Designing a minibinder against a Bacteroidota SCP domain

The target is an SCP domain-containing protein from Bacteroidota, or possibly one domain of it. Its site combines an exposed strand edge with neighboring helices and loops.

Target sequence: MSADILRLVNQHRRSIGLRPLEANSYMSSVALEHSRDMLSGRTPFGHDGFRNRVDRIRKKLGPVSLAGENVASGPMSAREVVDGWLHSPGHRRNIEGDFRYTGIGLAFGRDGNIFFTQIFAK

Starting binder, 75 residues: MPPRFGPYAVVWDLRTDRVYFRFPTEDPDADILVVIPAEDYDALEAEVNAAEPDGDGFAEIRFKDLTVRFRKDPR

Co-folded model of the target and the binder:
């Protein structure tokens, strides 16, 4: 599912003349951790810890000048979550942002709920 | 559970050390932009997390001199 989210995000970016985002495995592991934390209730649904996630990415991968984050939850397909973000002006701005790299992490609940985190960096 | 997005989108510009919060409004085509120094991030995040949505799914936060009303609960 995370590969489909990236493909759909990059399909949108290409349709408006933007460069594709490059997946980064460390960024995806950071995003996955956040999705798991939201699923377990260790952190609320949202962006608690966002600066820490960016700091860890920066320490591991080198300088970061711009970072963004989108989250979602629900029993959604890759198409549904990307369409939902694109219909939200703030989330759409992140998908269309001047970033180079991205990481996507999903945590699956037993009830069919899913927590989604996408992190963007330049 | 109904789908949830957000409840806002966040960007950190590390060159200026500013964090940009984009909150959804009643207008699906518009958001409210709040820009803060990164040092204020935890305080604003705590206000957002604590804000309880009303019967229409909207929450309100007060941060310094700003009041922001945003859609927190999609119903």

The binder's first strand pairs with the target strand running from Ser65 to Ser73. On one side lie the target's His47, Asp48, Phe50 and Arg51, and on the other its Pro89, Gly90, His91 and Arg93. Every structure and effect on binding here comes from computation, not experiment. All changes are to the binder, and each design is built on and compared with the best so far, the incumbent.

We begin with Val10His + Asn49Asp. Val10 rests against target His47, Phe50 and Glu69, and Asn49 hydrogen-bonds to target Asp48. For this variant, the predicted strength of binding shrinks. His10 loses the backbone pairing with Glu69, while Asp49 puts a negative charge beside Asp48. Disturbed pairing and repulsion could both contribute.

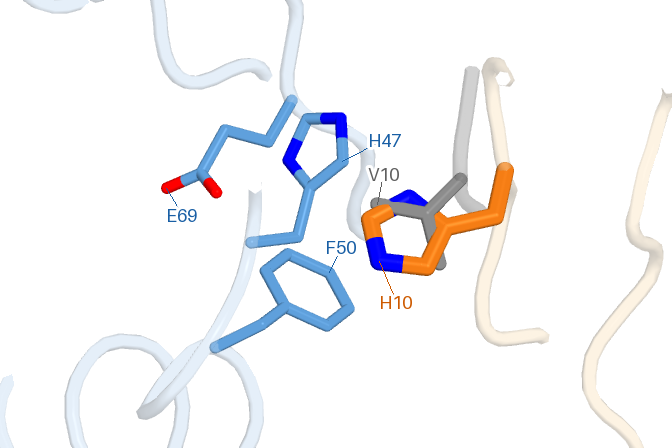
Val10His beside target His47, Phe50 and Glu69, with the old side chain gray, the new one orange and target residues blue. In every panel, a dashed line is a polar contact in that particular model; the text goes by what most predictions agree on, which may be fewer bonds.

Next comes Gly6Asn + Trp12Ile + Leu14Val. Gly6 pairs with the backbone of target Val71, Trp12 covers target Phe50, Arg51 and Val54, and Leu14 reaches target Val54, Arg58 and Val64 through Leu66. Upon these changes, the complex is predicted to form far less readily. Asn6 gains a hydrogen bond to His47 but loses the Val71 pairing, and neither Ile12 nor Val14 reaches Val54. Weaker pairing and thinner hydrophobic cover probably add up.

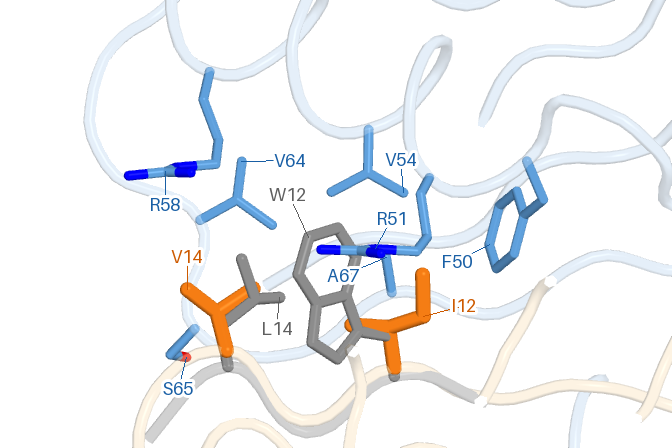
Trp12Ile and Leu14Val with target Phe50, Arg51, Val54, Arg58 and Val64.

In Pro2Val + Arg4Glu + Asp42Met, Pro2 only grazes target Ser73, Arg4 hydrogen-bonds to that serine and leans on target Phe45, and Asp42 forms a salt bridge with target Arg51. Applied to the incumbent, the set disfavors binding in the model. Glu4 keeps the backbone pairing but loses the additional bond to Ser73, and Met42 has no lasting contact. The lost polar interactions are the likely cost.

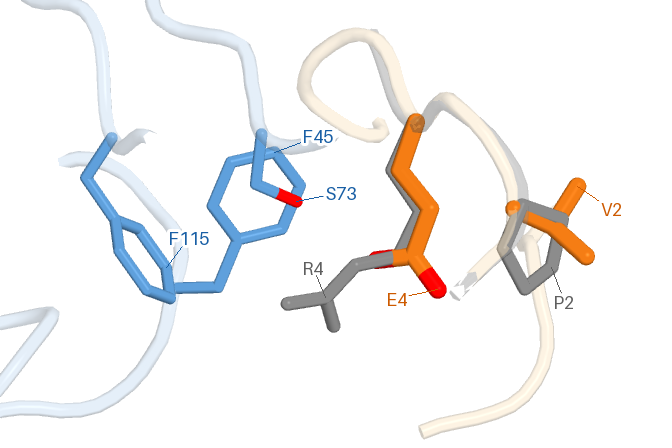
Arg4Glu and Pro2Val near target Phe45, Ser73 and Phe115.

Consider Pro2Glu + Pro3Leu + Val10Ser. Pro2 is peripheral, Pro3 touches target Met76, and Val10 sits among target His47, Phe50 and Glu69. Computed binding strength falls. Leu3 adds contact with target Gly74 and Pro75, but Ser10, despite keeping its backbone bonds, lies against Phe50 alone. A small polar side chain may fill this spot less well than valine.

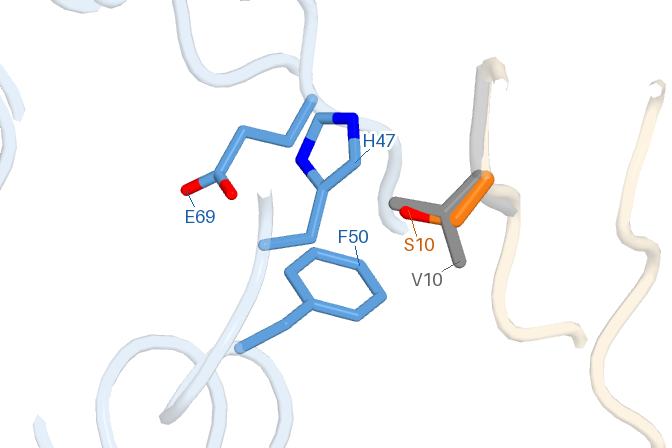
Val10Ser with target His47, Phe50 and Glu69.

Now take Val11Ser + Asp31Phe + Glu45Gln. Val11 touches target Leu66, Asp31 hydrogen-bonds to the backbone of target Gly90, and Glu45 bonds to the backbone of target Asp48 while sitting near its charge. The modelled complex forms more readily, and this design becomes the incumbent. Ser11 makes little contact, Phe31 lies over target Pro89, Gly90 and Arg93, and Gln45 hydrogen-bonds to Asp48. Relief of repulsion and added packing are both plausible, but no single change can take the credit.

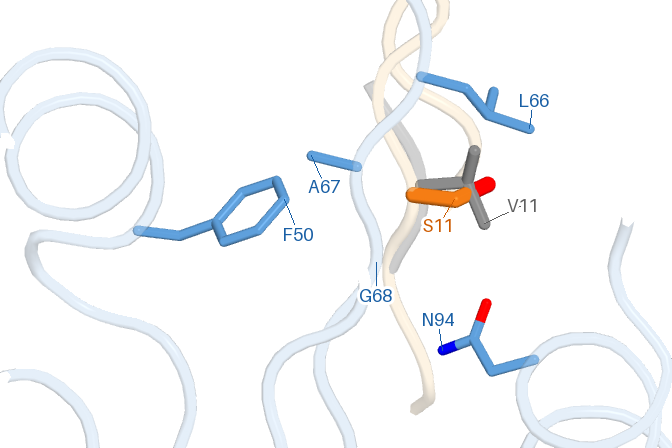
Val11Ser near target Phe50, Leu66, Ala67, Gly68 and Asn94.

In Phe5Leu + Pro28Tyr + Gln45Met, Phe5 nestles among target Ala72, Met76, Val81, Gly84 and Trp85, Pro28 skims target His87 and Pro89, and Gln45 bonds to target Asp48. The combination is predicted to disfavor binding. Leu5 retains only Gly84 and Trp85, Tyr28 stays marginal, and Met45 touches target His47 and Asp48 without the hydrogen bond. Elsewhere, the bond from binder Arg22 to target Asn94 disappears. These contacts do not reveal which loss matters.

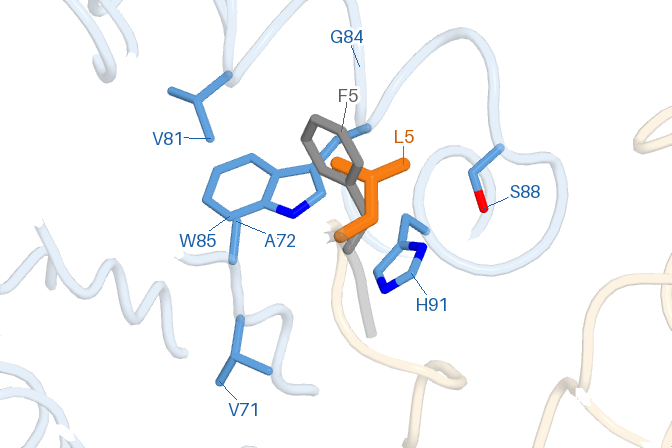
Phe5Leu among target Ala72, Val81, Gly84 and Trp85.

Ala9Ser + Ser11Thr alters the first strand, where Ala9 touches target Gly90 and His91 and Ser11 merely brushes the target. Predicted binding strength persists, and the incumbent stays. Ser9 bonds to the Gly90 backbone, and Thr11 contacts target Leu66 and bonds to target Asn94. New hydrogen bonds may bring little when they replace bonds to water.

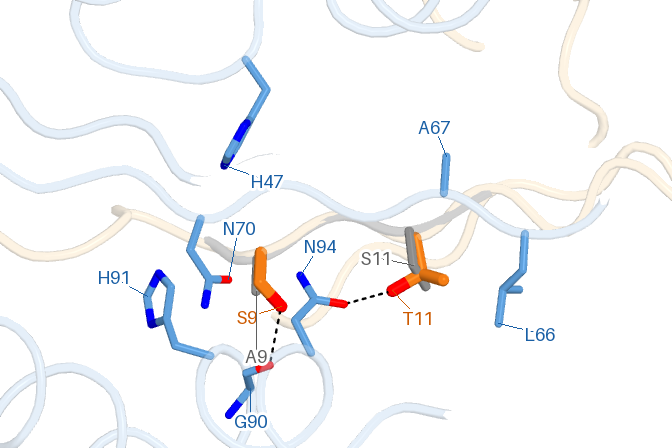
Ala9Ser and Ser11Thr with target Leu66, Gly90, His91 and Asn94.

With Tyr8Val + Pro24Gln, we replace a tyrosine that rests against target His47 and binds it through a backbone hydrogen bond, and a proline with no stable target contact. The complex is expected to form more readily, so both changes carry forward. Val8 keeps only the hydrogen bond, Gln24 grazes target Ser88 and Pro89, and binder Gln45 now touches His47 while losing its bond to target Asp48. The contacts do not explain the gain, though valine's preference for strands might help.

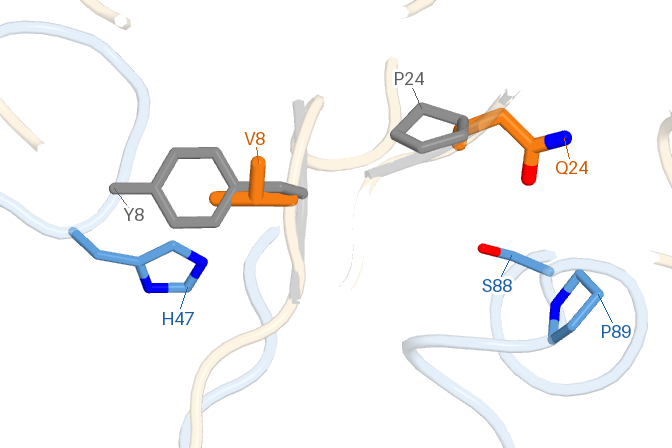
Tyr8Val and Pro24Gln with target His47, Ser88 and Pro89.

Next is Phe5Ala + Val8Asn + Tyr41Gly. Phe5 occupies the pocket by target Trp85, Val8 bonds to target His47, and Tyr41 bonds to the His47 backbone while covering target Phe50 and Arg51. In the model, this set strongly disfavors binding. Ala5 makes only glancing contacts, Asn8 keeps the backbone bond, and Gly41 leaves the interface. Glycine both uncovers Phe50 and tends to destabilize a helix, making it a reasonable suspect, although it is not tested alone.

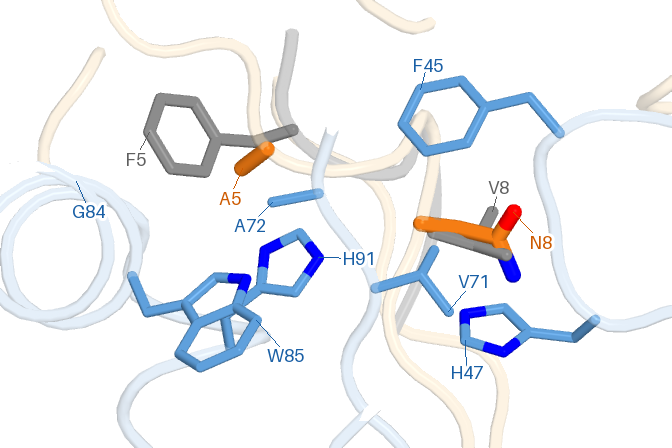
Phe5Ala and Val8Asn near target His47, Ala72, Gly84 and Trp85.

In Ser11Gly + Phe31Leu, Ser11 has only faint contacts and Phe31 covers target Pro89, Gly90 and Arg93. Computed binding strength holds steady, leaving the incumbent in place. Gly11 remains marginal, and Leu31 still meets Pro89 and Arg93, suggesting that this patch does not require a ring.

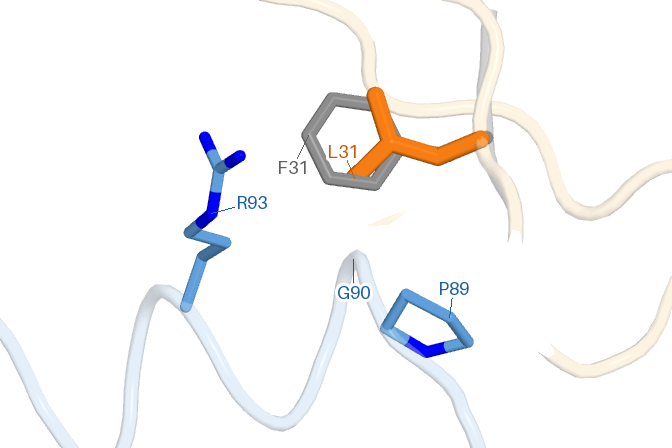
Phe31Leu against target Pro89, Gly90 and Arg93.

Phe5Glu + Asp29Asn + Gln45Leu replaces the ring beside target Trp85, an aspartate skimming target Pro89, and a glutamine touching target His47 and Asp48. The modelled complex forms about as readily, and nothing carries forward. Glu5 contacts target Ser88 and His91 instead of the pocket, while Asn29 and Leu45 keep their predecessors' contacts. Phe5 thus appears replaceable despite its extensive packing, which cautions against blaming position 5 for the earlier losses.

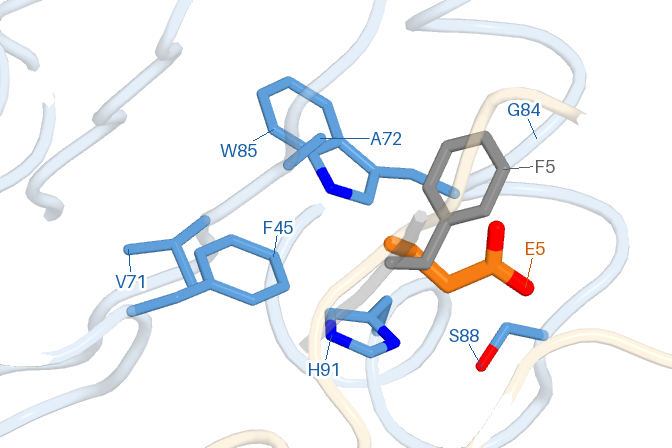
Phe5Glu with target Gly84, Trp85, Ser88 and His91.

Consider Gly6Leu + Ser11Val + Arg15Asp. Gly6 pairs with target Val71, Ser11 hardly meets the target, and Arg15 leans on target Ser65. These changes are predicted to disfavor binding strongly. Leu6 touches target Phe45, Gly46, His47 and Val71 and makes a backbone bond to target His91, but loses the Val71 pairing. Val11 regains target Leu66, and Asp15 only grazes Ser65. Both replacements of Gly6 break the same pairing and accompany large losses, suggesting little room for a side chain there.

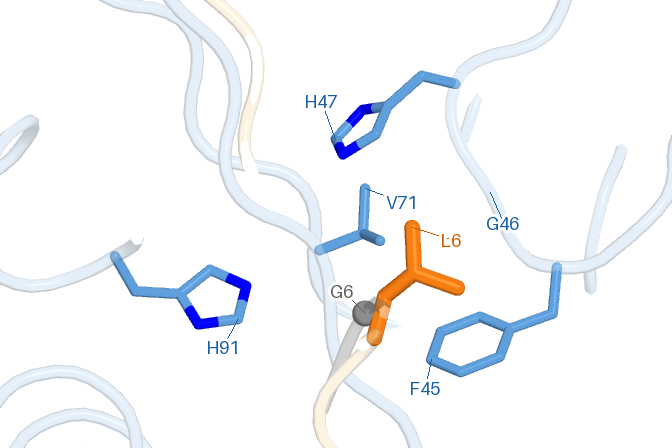
Gly6Leu among target Phe45, Gly46, His47, Val71 and His91.

In Pro3Asn + Ala30Tyr, Pro3 touches target Met76 and Ala30 brushes target Pro89. Predicted binding strength is essentially unchanged, so the incumbent remains. Asn3 still meets Met76, and Tyr30 engages little more than alanine does. These loop positions seem permissive.

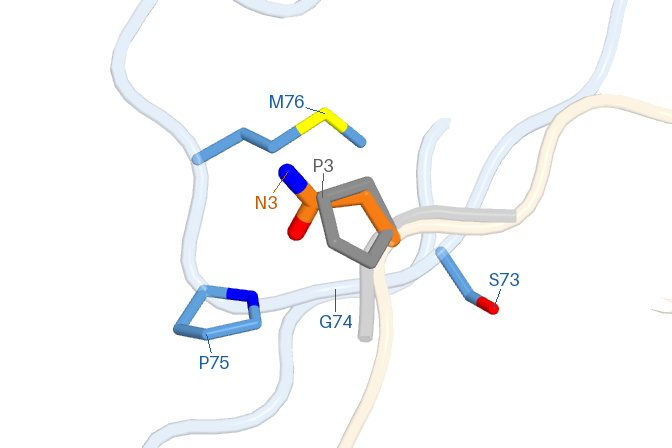
Pro3Asn beside target Ser73, Gly74, Pro75 and Met76.

Met1Tyr + Phe5Asn changes a methionine touching target Asn113 and the ring beside target Trp85. The complex is expected to form about as readily, and the incumbent is kept. Tyr1 adds a hydrogen bond to target Asp111, while Asn5 bonds to the backbone of target Gly84 and touches target His91. Polar contacts may again compensate for the vacated pocket.

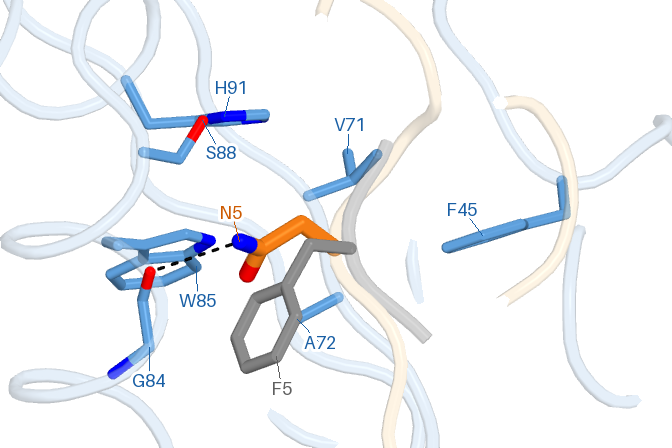
Phe5Asn with target Gly84, Trp85, Ser88 and His91.

Now take Gln24Arg + Glu39Ala + Tyr41Phe. Gln24 grazes target Ser88 and Pro89, Glu39 has no persistent contact, and Tyr41 covers target Phe50 and Arg51 while bonding to the backbone of target His47. The set favors binding in the model and becomes the incumbent. Arg24 reaches target His91, Ala39 brushes Arg51, and Phe41 rests against His47, Phe50 and Arg51. Binder Gln45 now bonds to the His47 backbone, so the tyrosine hydroxyl seems dispensable. The gain may come from this rearrangement, from Arg24, or from alanine's preference for helices.

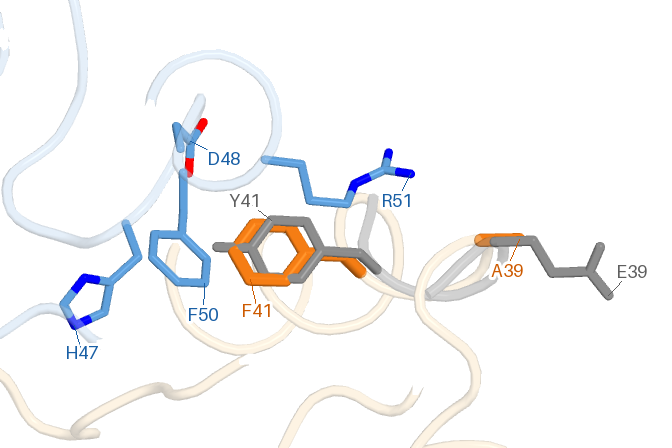
Tyr41Phe and Glu39Ala near target His47, Asp48, Phe50 and Arg51.

In Met1Arg + Arg22Phe + Phe31Ala, Met1 touches target Pro75, Asp111 and Asn113, Arg22 lies against target Gly90 and the like-charged Arg93, and Phe31 covers target Pro89, Gly90 and Arg93. Computed binding strength persists, and the incumbent stands. Arg1 and Ala31 make only slight contact, while Phe22 meets Gly90 and Arg93 without repulsion. Gains and losses may cancel, or these positions may matter little.

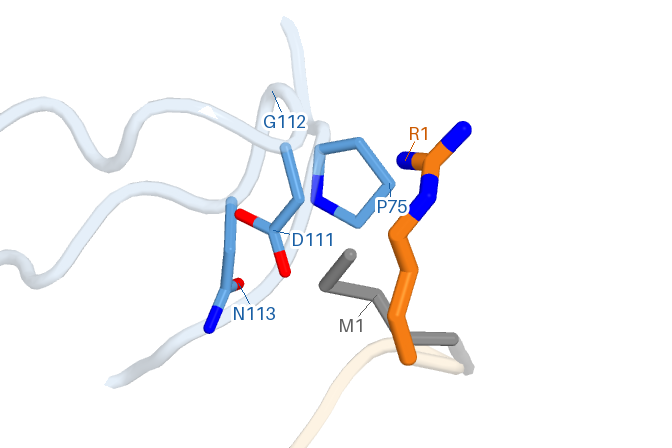
Met1Arg near target Pro75, Asp111, Gly112 and Asn113.

Met1Arg + Val8Tyr + Arg24Gln replaces the methionine by target Pro75, Asp111 and Asn113, the valine bonded to target His47, and the arginine touching target His91. The complex is predicted to form less readily. Arg1 makes a salt bridge with Asp111 and Tyr8 rests on His47, but Gln24 loses His91 and binder Gln45 loses its hold on His47. Since Arg1 also appears in a neutral design, the reversions at 8 and 24 are the likelier cause.

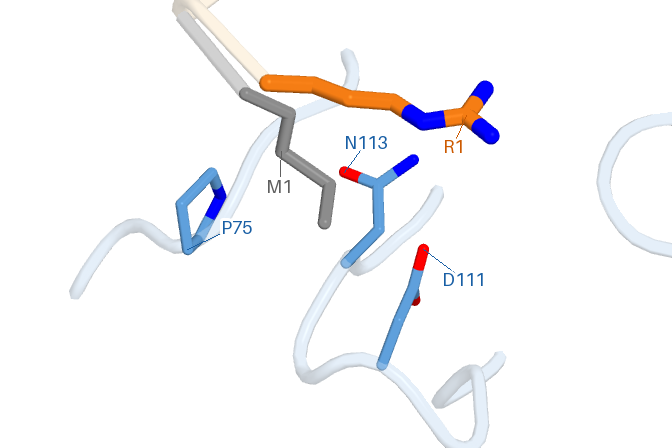
Met1Arg with target Pro75, Asp111 and Asn113.

The best design overall is the one produced by Gln24Arg + Glu39Ala + Tyr41Phe. Relative to the start it carries Tyr8Val + Val11Ser + Pro24Arg + Asp31Phe + Glu39Ala + Tyr41Phe + Glu45Gln. Its predicted binding is far stronger, and its interface is modelled with confidence.

Final binder: MPPRFGPVAVSWDLRTDRVYFRFRTEDPDAFILVVIPAADFDALQAEVNAAEPDGDGFAEIRFKDLTVRFRKDPR

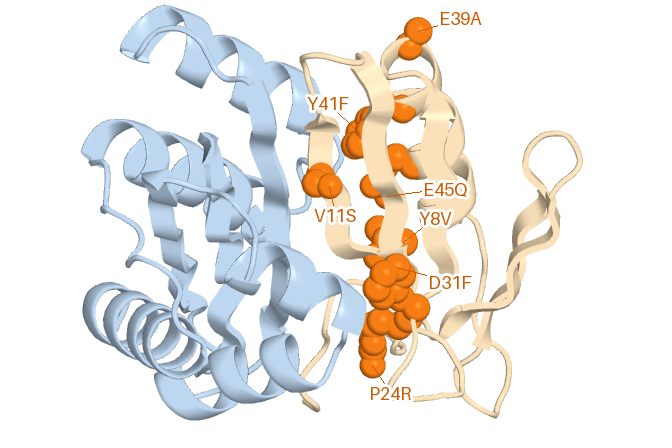
The final complex, with the target pale blue, the binder pale orange and side chains that differ from the start as orange spheres.

What does this target want? Because the changes came in groups, the answers are inferences. The predictions favor intact backbone pairing from binder positions 4, 6, 10, 12 and 14 to target Ser73, Val71, Glu69, Ala67 and Ser65. They favor glycine at 6, valine at 8 and 10, and large hydrophobic side chains at 12, 14 and 41 to cover target Phe50 and Val54. Around this core, they favor keeping Arg4 by target Ser73, Arg24 by target His91 and Asp42 opposite target Arg51, with neutral residues at 45 and 49 beside target Asp48. Binder positions 1, 3, 5, 11 and 31 accept varied side chains in at least some combinations. The predictions argue against a bulky residue at 6, a polar one at 10, shrinking 12 and 14, glycine at 41, and negative charge next to the target's Asp48.